A phenylalanine on one strand of the target, an FeS cluster biogenesis domain-containing protein from Gammaproteobacteria, met the starting nanobody through both packing and a backbone hydrogen bond. All structures and effects on binding described here were computed rather than measured, and may be mistaken.

Target sequence: MITISPRAAEQIRFSAKQSNAENMSLRIAAKVAIDESIEYGLGFDEEKEGDLKFTIEGINILIAPSSAEHLHGAHLDFVELEPGNANFIFQNPNDPNYKPPKEDDEQE

Starting nanobody (VHH): QVQLQESGGGLVQPGGSLRLSCAASGFTVGNNKMYWVRQAPEKGLEWVSTIKPGGGDTYYKDSVKGRFTVSRDNAKNTLYLQMNSLKPEDAAQYYCAALIPVDFFPVVYRGQGTQVTVSS

Backbone model:
Amino acid sequence: MITISPRAAEQIRFSAKQSNAENMSLRIAAKVAIDESIEYGLGFDEEKEGDLKFTIEGINILIAPSSAEHLHGAHLDFVELEPGNANFIFQNPNDPNYKPPKEDDEQE
Amino acid sequence: QVQLQESGGGLVQPGGSLRLSCAASGFTVGNNKMYWVRQAPEKGLEWVSTIKPGGGDTYYKDSVKGRFTVSRDNAKNTLYLQMNSLKPEDAAQYYCAALIPVDFFPVVYRGQGTQVTVSS
């Protein structure tokens, strides 16, 4: 199951208002490229037949079945890497380019 | 697909220098906002430096200004961090990161990192 931080949810709601997309849901997409890395999609969309639907942190989320297995255990955050500038980041254990910091893990 | 691979970390004495590299593929380094961030044990991710696309304006955390220089080589699609006058507090896992547009939102991608250790 995917998770979304409260900060990410807040930004998504703000962006929906700014884009007149409040009646739309957040589509999160993932596909595996030829080099086994993950290509993400993140945007507002209308529900389509076959979508998996979730409500997480008050955000209505759409995930196509083909994306769902690549997003299992993923976390969407909105982080201020550079001061004054926050951006979305996926922390996805299914992504070979992402590894959690090992010094922060208590146990595997 | 976006890939970032850091290298050039190692063990250095205080006052020494290291040059980190970040080989990128799946996007053009010069067309995207690029970052160096670091993480020490018991700490969260800490911003170190940014280089903007196009003209390549650079920005630094105050504690590294004058000691660190970010640069890029667009022909090699590689980002660099020159670290001089290294201090023990600079020891960390260093990550290269890129801000990449995906659909309606930009998303940060980062590599696996390279370890910098500063000790006598």

Numbering is sequential along each chain and follows no antibody scheme. The phenylalanine was target Phe88, part of a surface of strands that included Tyr40, Leu42, Phe44 and Phe90 and was covered by the binder's CDR3. A target loop, Leu81 to Pro83, rested against binder Trp47, and its Glu82 formed a salt bridge with binder Lys33. Each step made one swap in the running best and was compared with it.

The first step, L99Y in CDR3, was predicted to be strongly deleterious. Binder Leu99 had rested against target Asn87, whereas the tyrosine variant could not be placed reliably on the target. A longer, rigid aromatic side chain may not have fitted the space that leucine occupied.

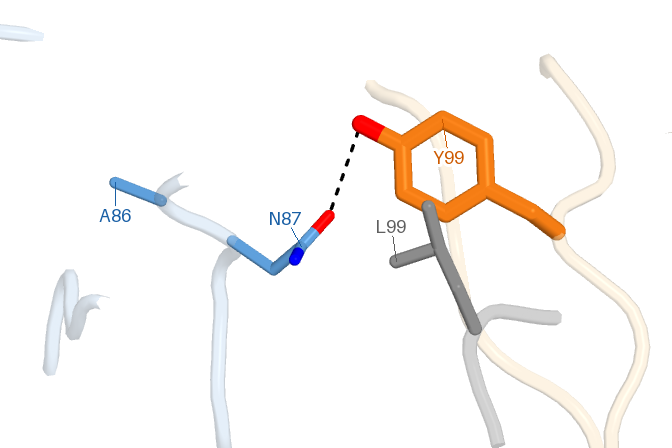
L99Y beside target Ala86 and Asn87, with the old side chain in gray, the new one in orange and target residues in blue. The close-ups each come from a single predicted structure, whose polar contacts are dashed; the discussion ignores those that don't recur across predictions.

With F105V, the design was expected to be a weaker binder. In CDR3, Phe105 had reached from target Ser15, on a helix, to Leu42, Gly43, Phe44 and Phe88 on the strands. Valine gave no dependable binding geometry and was probably too short to fill this largely hydrophobic pocket.

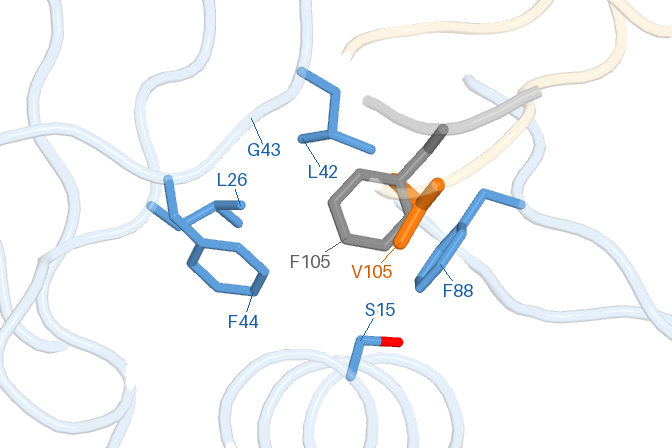
F105V among target Ser15, Leu26, Leu42, Phe44 and Phe88.

The CDR3 swap V108N was expected to enhance affinity and entered the running best. Like valine, asparagine lay against target Leu81 and Ile89 and shared a backbone hydrogen bond with Phe88. Elsewhere, binder Val102 gained contact with target Tyr40 and Gly41, while binder Phe104 lost its backbone hydrogen bond to target Leu42. The benefit may therefore have come from a resettling of the loop.

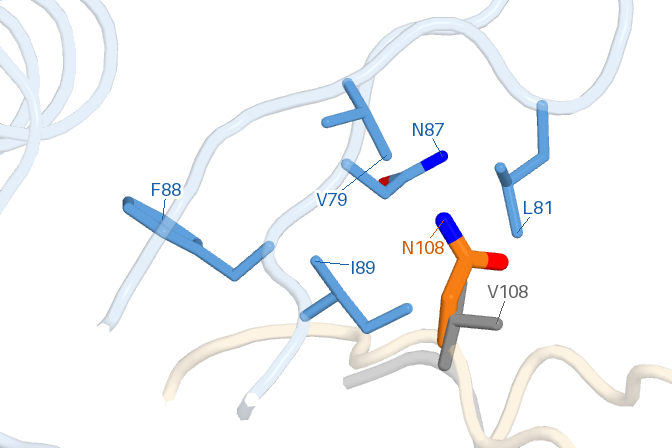
V108N with target Leu81, Asn87, Phe88 and Ile89.

At the same position, N108F made the nanobody much less likely to bind, by the model. Asparagine had fitted beside target Leu81 and Ile89, but no credible complex emerged with phenylalanine. The ring may have crowded these residues and disturbed the backbone pairing with target Phe88.

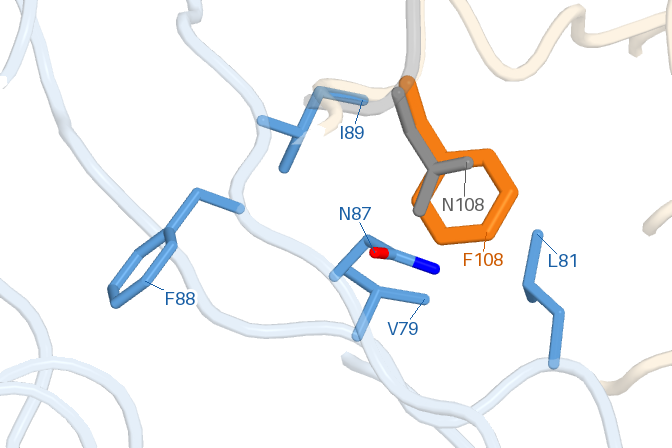
N108F with target Leu81, Asn87, Phe88 and Ile89.

In CDR2, K52N was predicted to be beneficial and was carried forward. Neither lysine nor asparagine made lasting contact with the target, so local contacts did not explain the result. Farther away, binder Pro106 met target Asn87 and binder Arg110 hydrogen-bonded to the backbone of target Lys99, while binder Asp103 stopped packing against target Gly41.

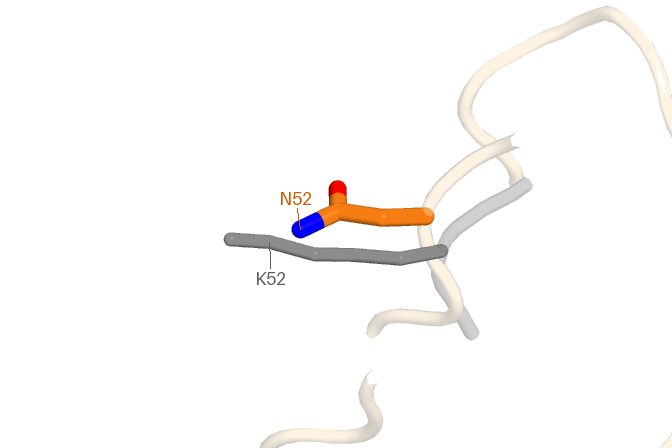
K52N, with no target residue near enough to be drawn.

V102Q was expected to reduce affinity sharply. Val102 of CDR3 had covered target Tyr40, Gly41 and Leu42, and with glutamine the binding mode became uncertain. A compact nonpolar group plausibly suited this stretch of strand better than a flexible amide in need of hydrogen-bond partners.

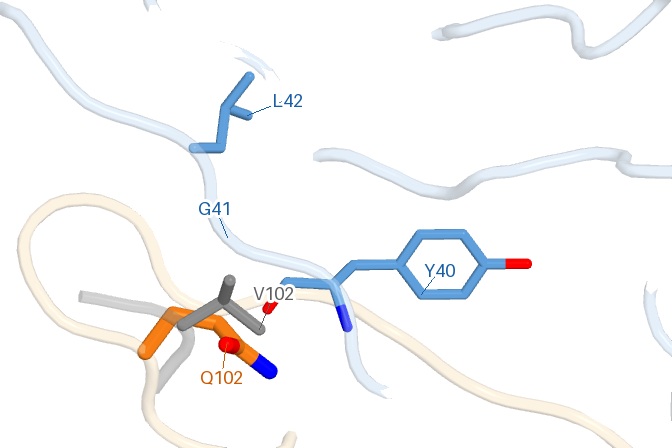
V102Q alongside target Tyr40, Gly41 and Leu42.

The F104I variant was expected to be a stronger binder and became the running best. Binder Phe104 had only grazed target Leu42, whereas isoleucine settled against target Phe44. The recently gained contacts of binder Pro106 and Arg110 disappeared, suggesting that a better hydrophobic fit in this part of CDR3 mattered more than they did.

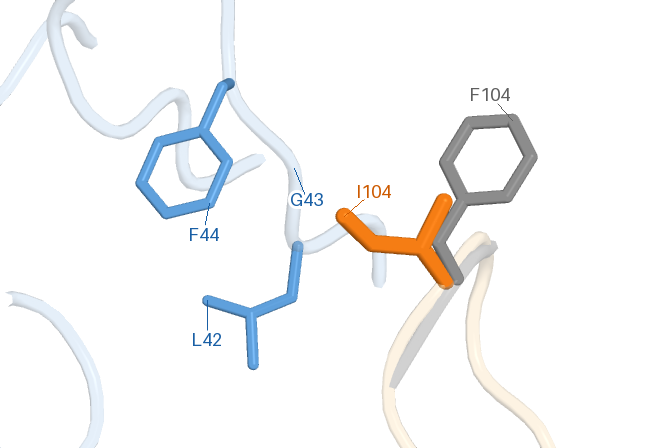
F104I next to target Leu42, Gly43 and Phe44.

V107I, also in CDR3, was predicted to be highly deleterious. Valine had nestled against target Phe88 and Phe90, and the isoleucine variant found no well-defined position. Because isoleucine adds only a methylene group, the result suggested that there was very little spare room beside these rings.

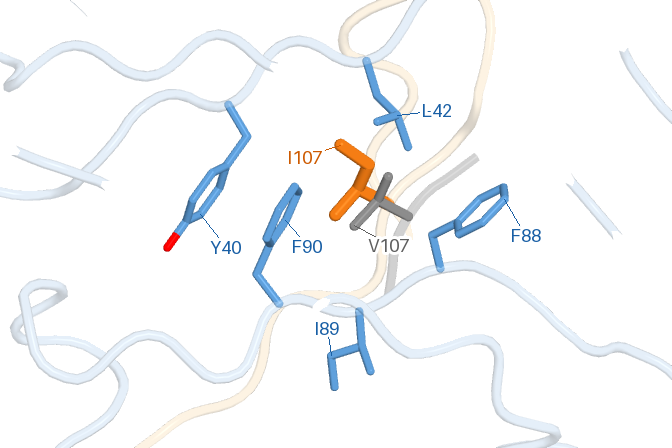
V107I among target Tyr40, Leu42, Phe88 and Phe90.

After Y109N, the model rated the design far less likely to bind. Tyr109 of CDR3 had leaned on target Tyr40, and the variant's placement was too uncertain to assign contacts. A short polar amide probably could not replace the broad packing surface of a ring.

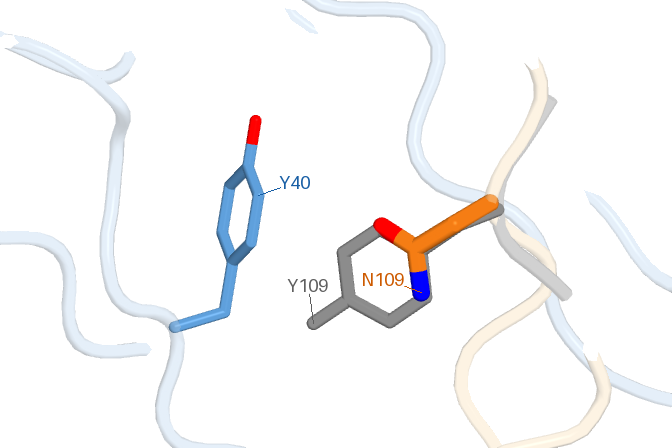
Y109N near target Tyr40, with the variant laid onto the earlier design's pose.

F105Y was expected to cause a large reduction in affinity. Binder Phe105 had sat among target Ser15, Leu42, Phe44 and Phe88, and tyrosine yielded no trustworthy complex. Its hydroxyl may have clashed or been buried without a partner. Taken with the valine variant, this pointed to a pocket selective for both size and polarity.

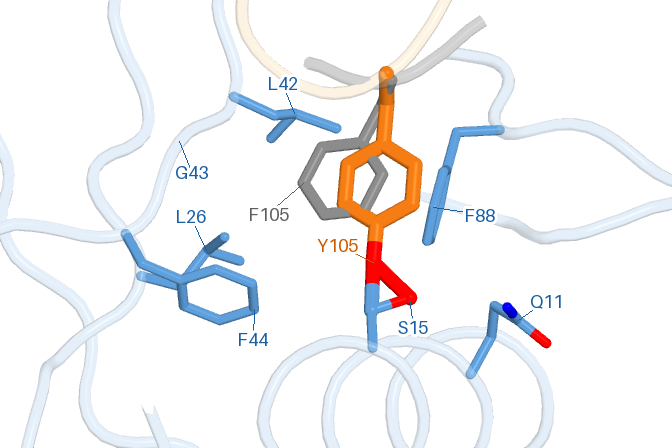
F105Y among target Gln11, Ser15, Leu26, Leu42, Phe44 and Phe88.

The CDR3 swap D103I was predicted to be severely deleterious. Aspartate had hydrogen-bonded to the backbone of target Leu42, while isoleucine left the interface unresolved. Its side chain could form no such bond, and its branched bulk may have been hard to accommodate so near the strand.

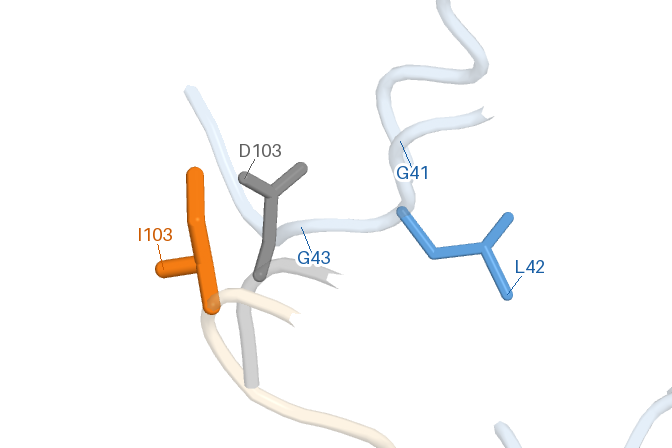
D103I beside target Gly41, Leu42 and Gly43.

At the same site, D103G was expected to enhance affinity and was retained. Glycine gave up the hydrogen bond and only brushed target Leu42, but binder Val102 now packed against that leucine and binder Phe105 reached target Leu26. The bond thus appeared dispensable. Removing the side chain, or freeing the backbone, may have let the hydrophobic neighbours sit closer.

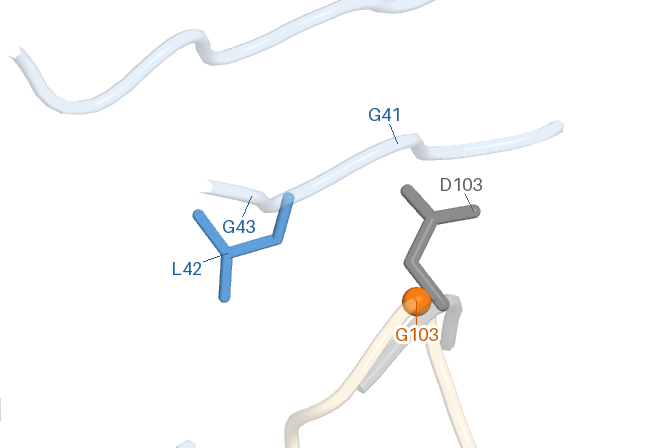
D103G beside target Gly41, Leu42 and Gly43.

P106S gave what was expected to be a weaker binder. Pro106 of CDR3 had made only glancing contact with target Asn87 and Phe88. Serine formed a backbone hydrogen bond with that phenylalanine, and the backbone of binder Leu4 gained one to target Asn97. These additions may have been outweighed by the loss of proline's constraint on the loop.

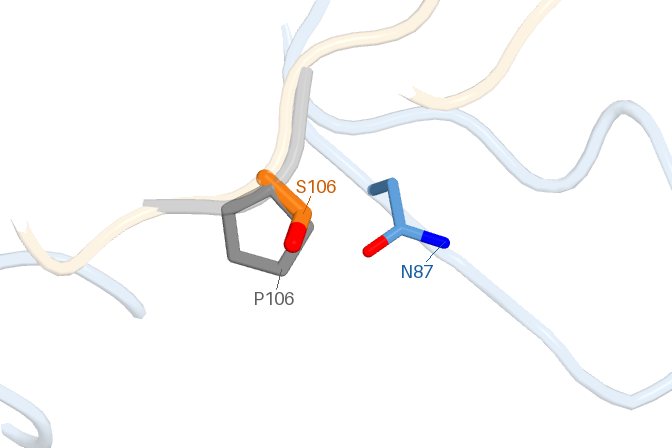
P106S near target Asn87.

Y109F was predicted to be neutral, so the running best kept tyrosine. Phenylalanine lay against target Tyr40 just as tyrosine had. Together with the asparagine variant, this implied that the ring did the work at this binder position and the hydroxyl added little.

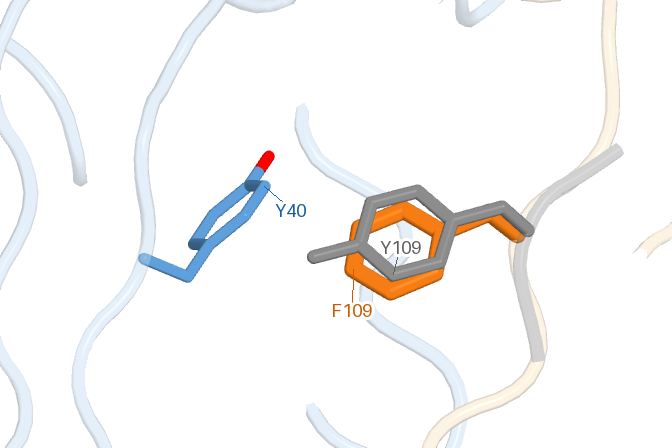
Y109F near target Tyr40.

N108I left the design about as likely to bind, by the model, and was not adopted. Isoleucine preserved the contacts with target Leu81, Ile89 and the Phe88 backbone, and also touched Asn87. Binder Leu99 gained target Leu81, and binder Gln1 traded a hydrogen bond to target Ser37 for packing against Asp35. However, binder Thr50 and Phe105 lost their packing with target Glu82 and Leu26, respectively, so gains and losses may have cancelled.

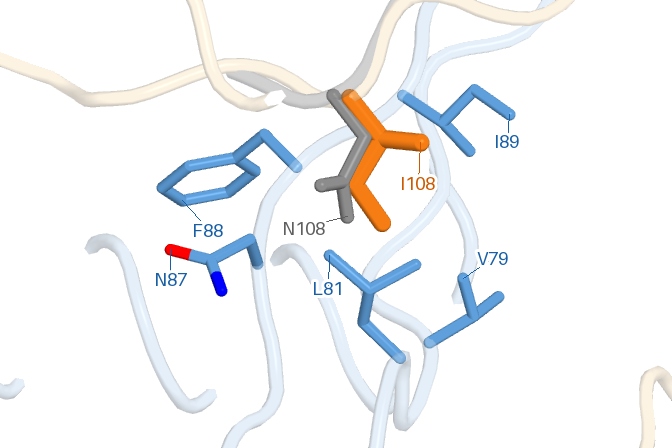
N108I with target Leu81, Asn87, Phe88 and Ile89.

With G103Y, the nanobody was expected to be a much weaker binder. Glycine had made minimal contact with target Leu42, and tyrosine produced no convincing arrangement of the two proteins. As with isoleucine here, bulk probably kept CDR3 from approaching the strand.

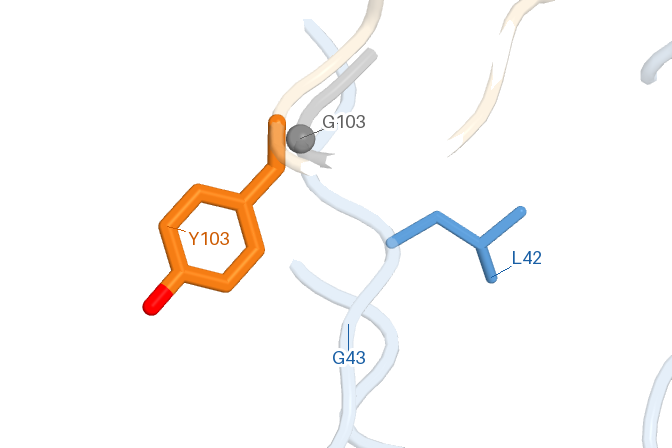
G103Y beside target Leu42 and Gly43.

P106E was predicted to be deleterious. Glutamate, like proline, merely skimmed target Asn87 and Phe88, so the contacts offered no explanation. Since serine had also fallen short, proline's value plausibly lay in shaping the binder's loop.

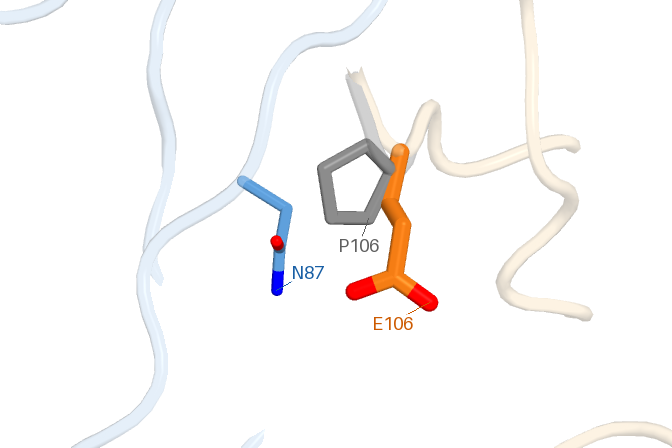
P106E near target Asn87.

The best design overall carried K52N/D103G/F104I/V108N. It was expected to be a far stronger binder than the starting nanobody, and its interface was modelled with confidence.

Final sequence: QVQLQESGGGLVQPGGSLRLSCAASGFTVGNNKMYWVRQAPEKGLEWVSTINPGGGDTYYKDSVKGRFTVSRDNAKNTLYLQMNSLKPEDAAQYYCAALIPVGIFPVNYRGQGTQVTVSS

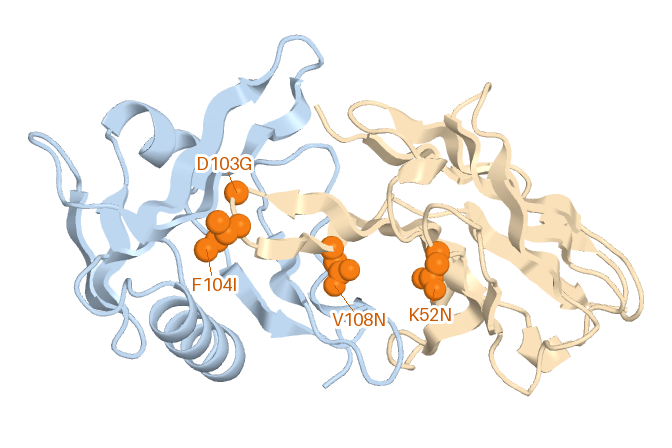
The whole final complex, with the target in pale blue, the binder in pale orange and the side chains that differ from the start as orange spheres.

Overall, the predictions favored a closely fitted, mostly hydrophobic CDR3 laid across the target's strands. The binder's Phe105 filled the pocket formed by target Ser15, Leu26, Leu42, Phe44 and Phe88. Valine was preferred at binder position 102, against target Tyr40 to Leu42, and at position 107, against target Phe88 and Phe90. The binder also did best with leucine at 99 beside target Asn87, isoleucine at 104 on target Phe44, and an aromatic ring at 109 on target Tyr40.

Between these packing residues, the predictions favored glycine at binder position 103, proline at 106, and asparagine or isoleucine at 108, whose backbone paired with target Phe88. Asparagine ranked above lysine at 52, away from the interface. Binder Lys33 and Trp47 held the target loop around Glu82 in both the starting and final designs, although neither was varied. The changes to avoid, by the model, were added bulk at binder positions 99, 103 and 107, an aromatic ring at 108, polar amides at 102 and 109, a smaller or hydroxyl-bearing side chain at 105, and loss of the proline at 106.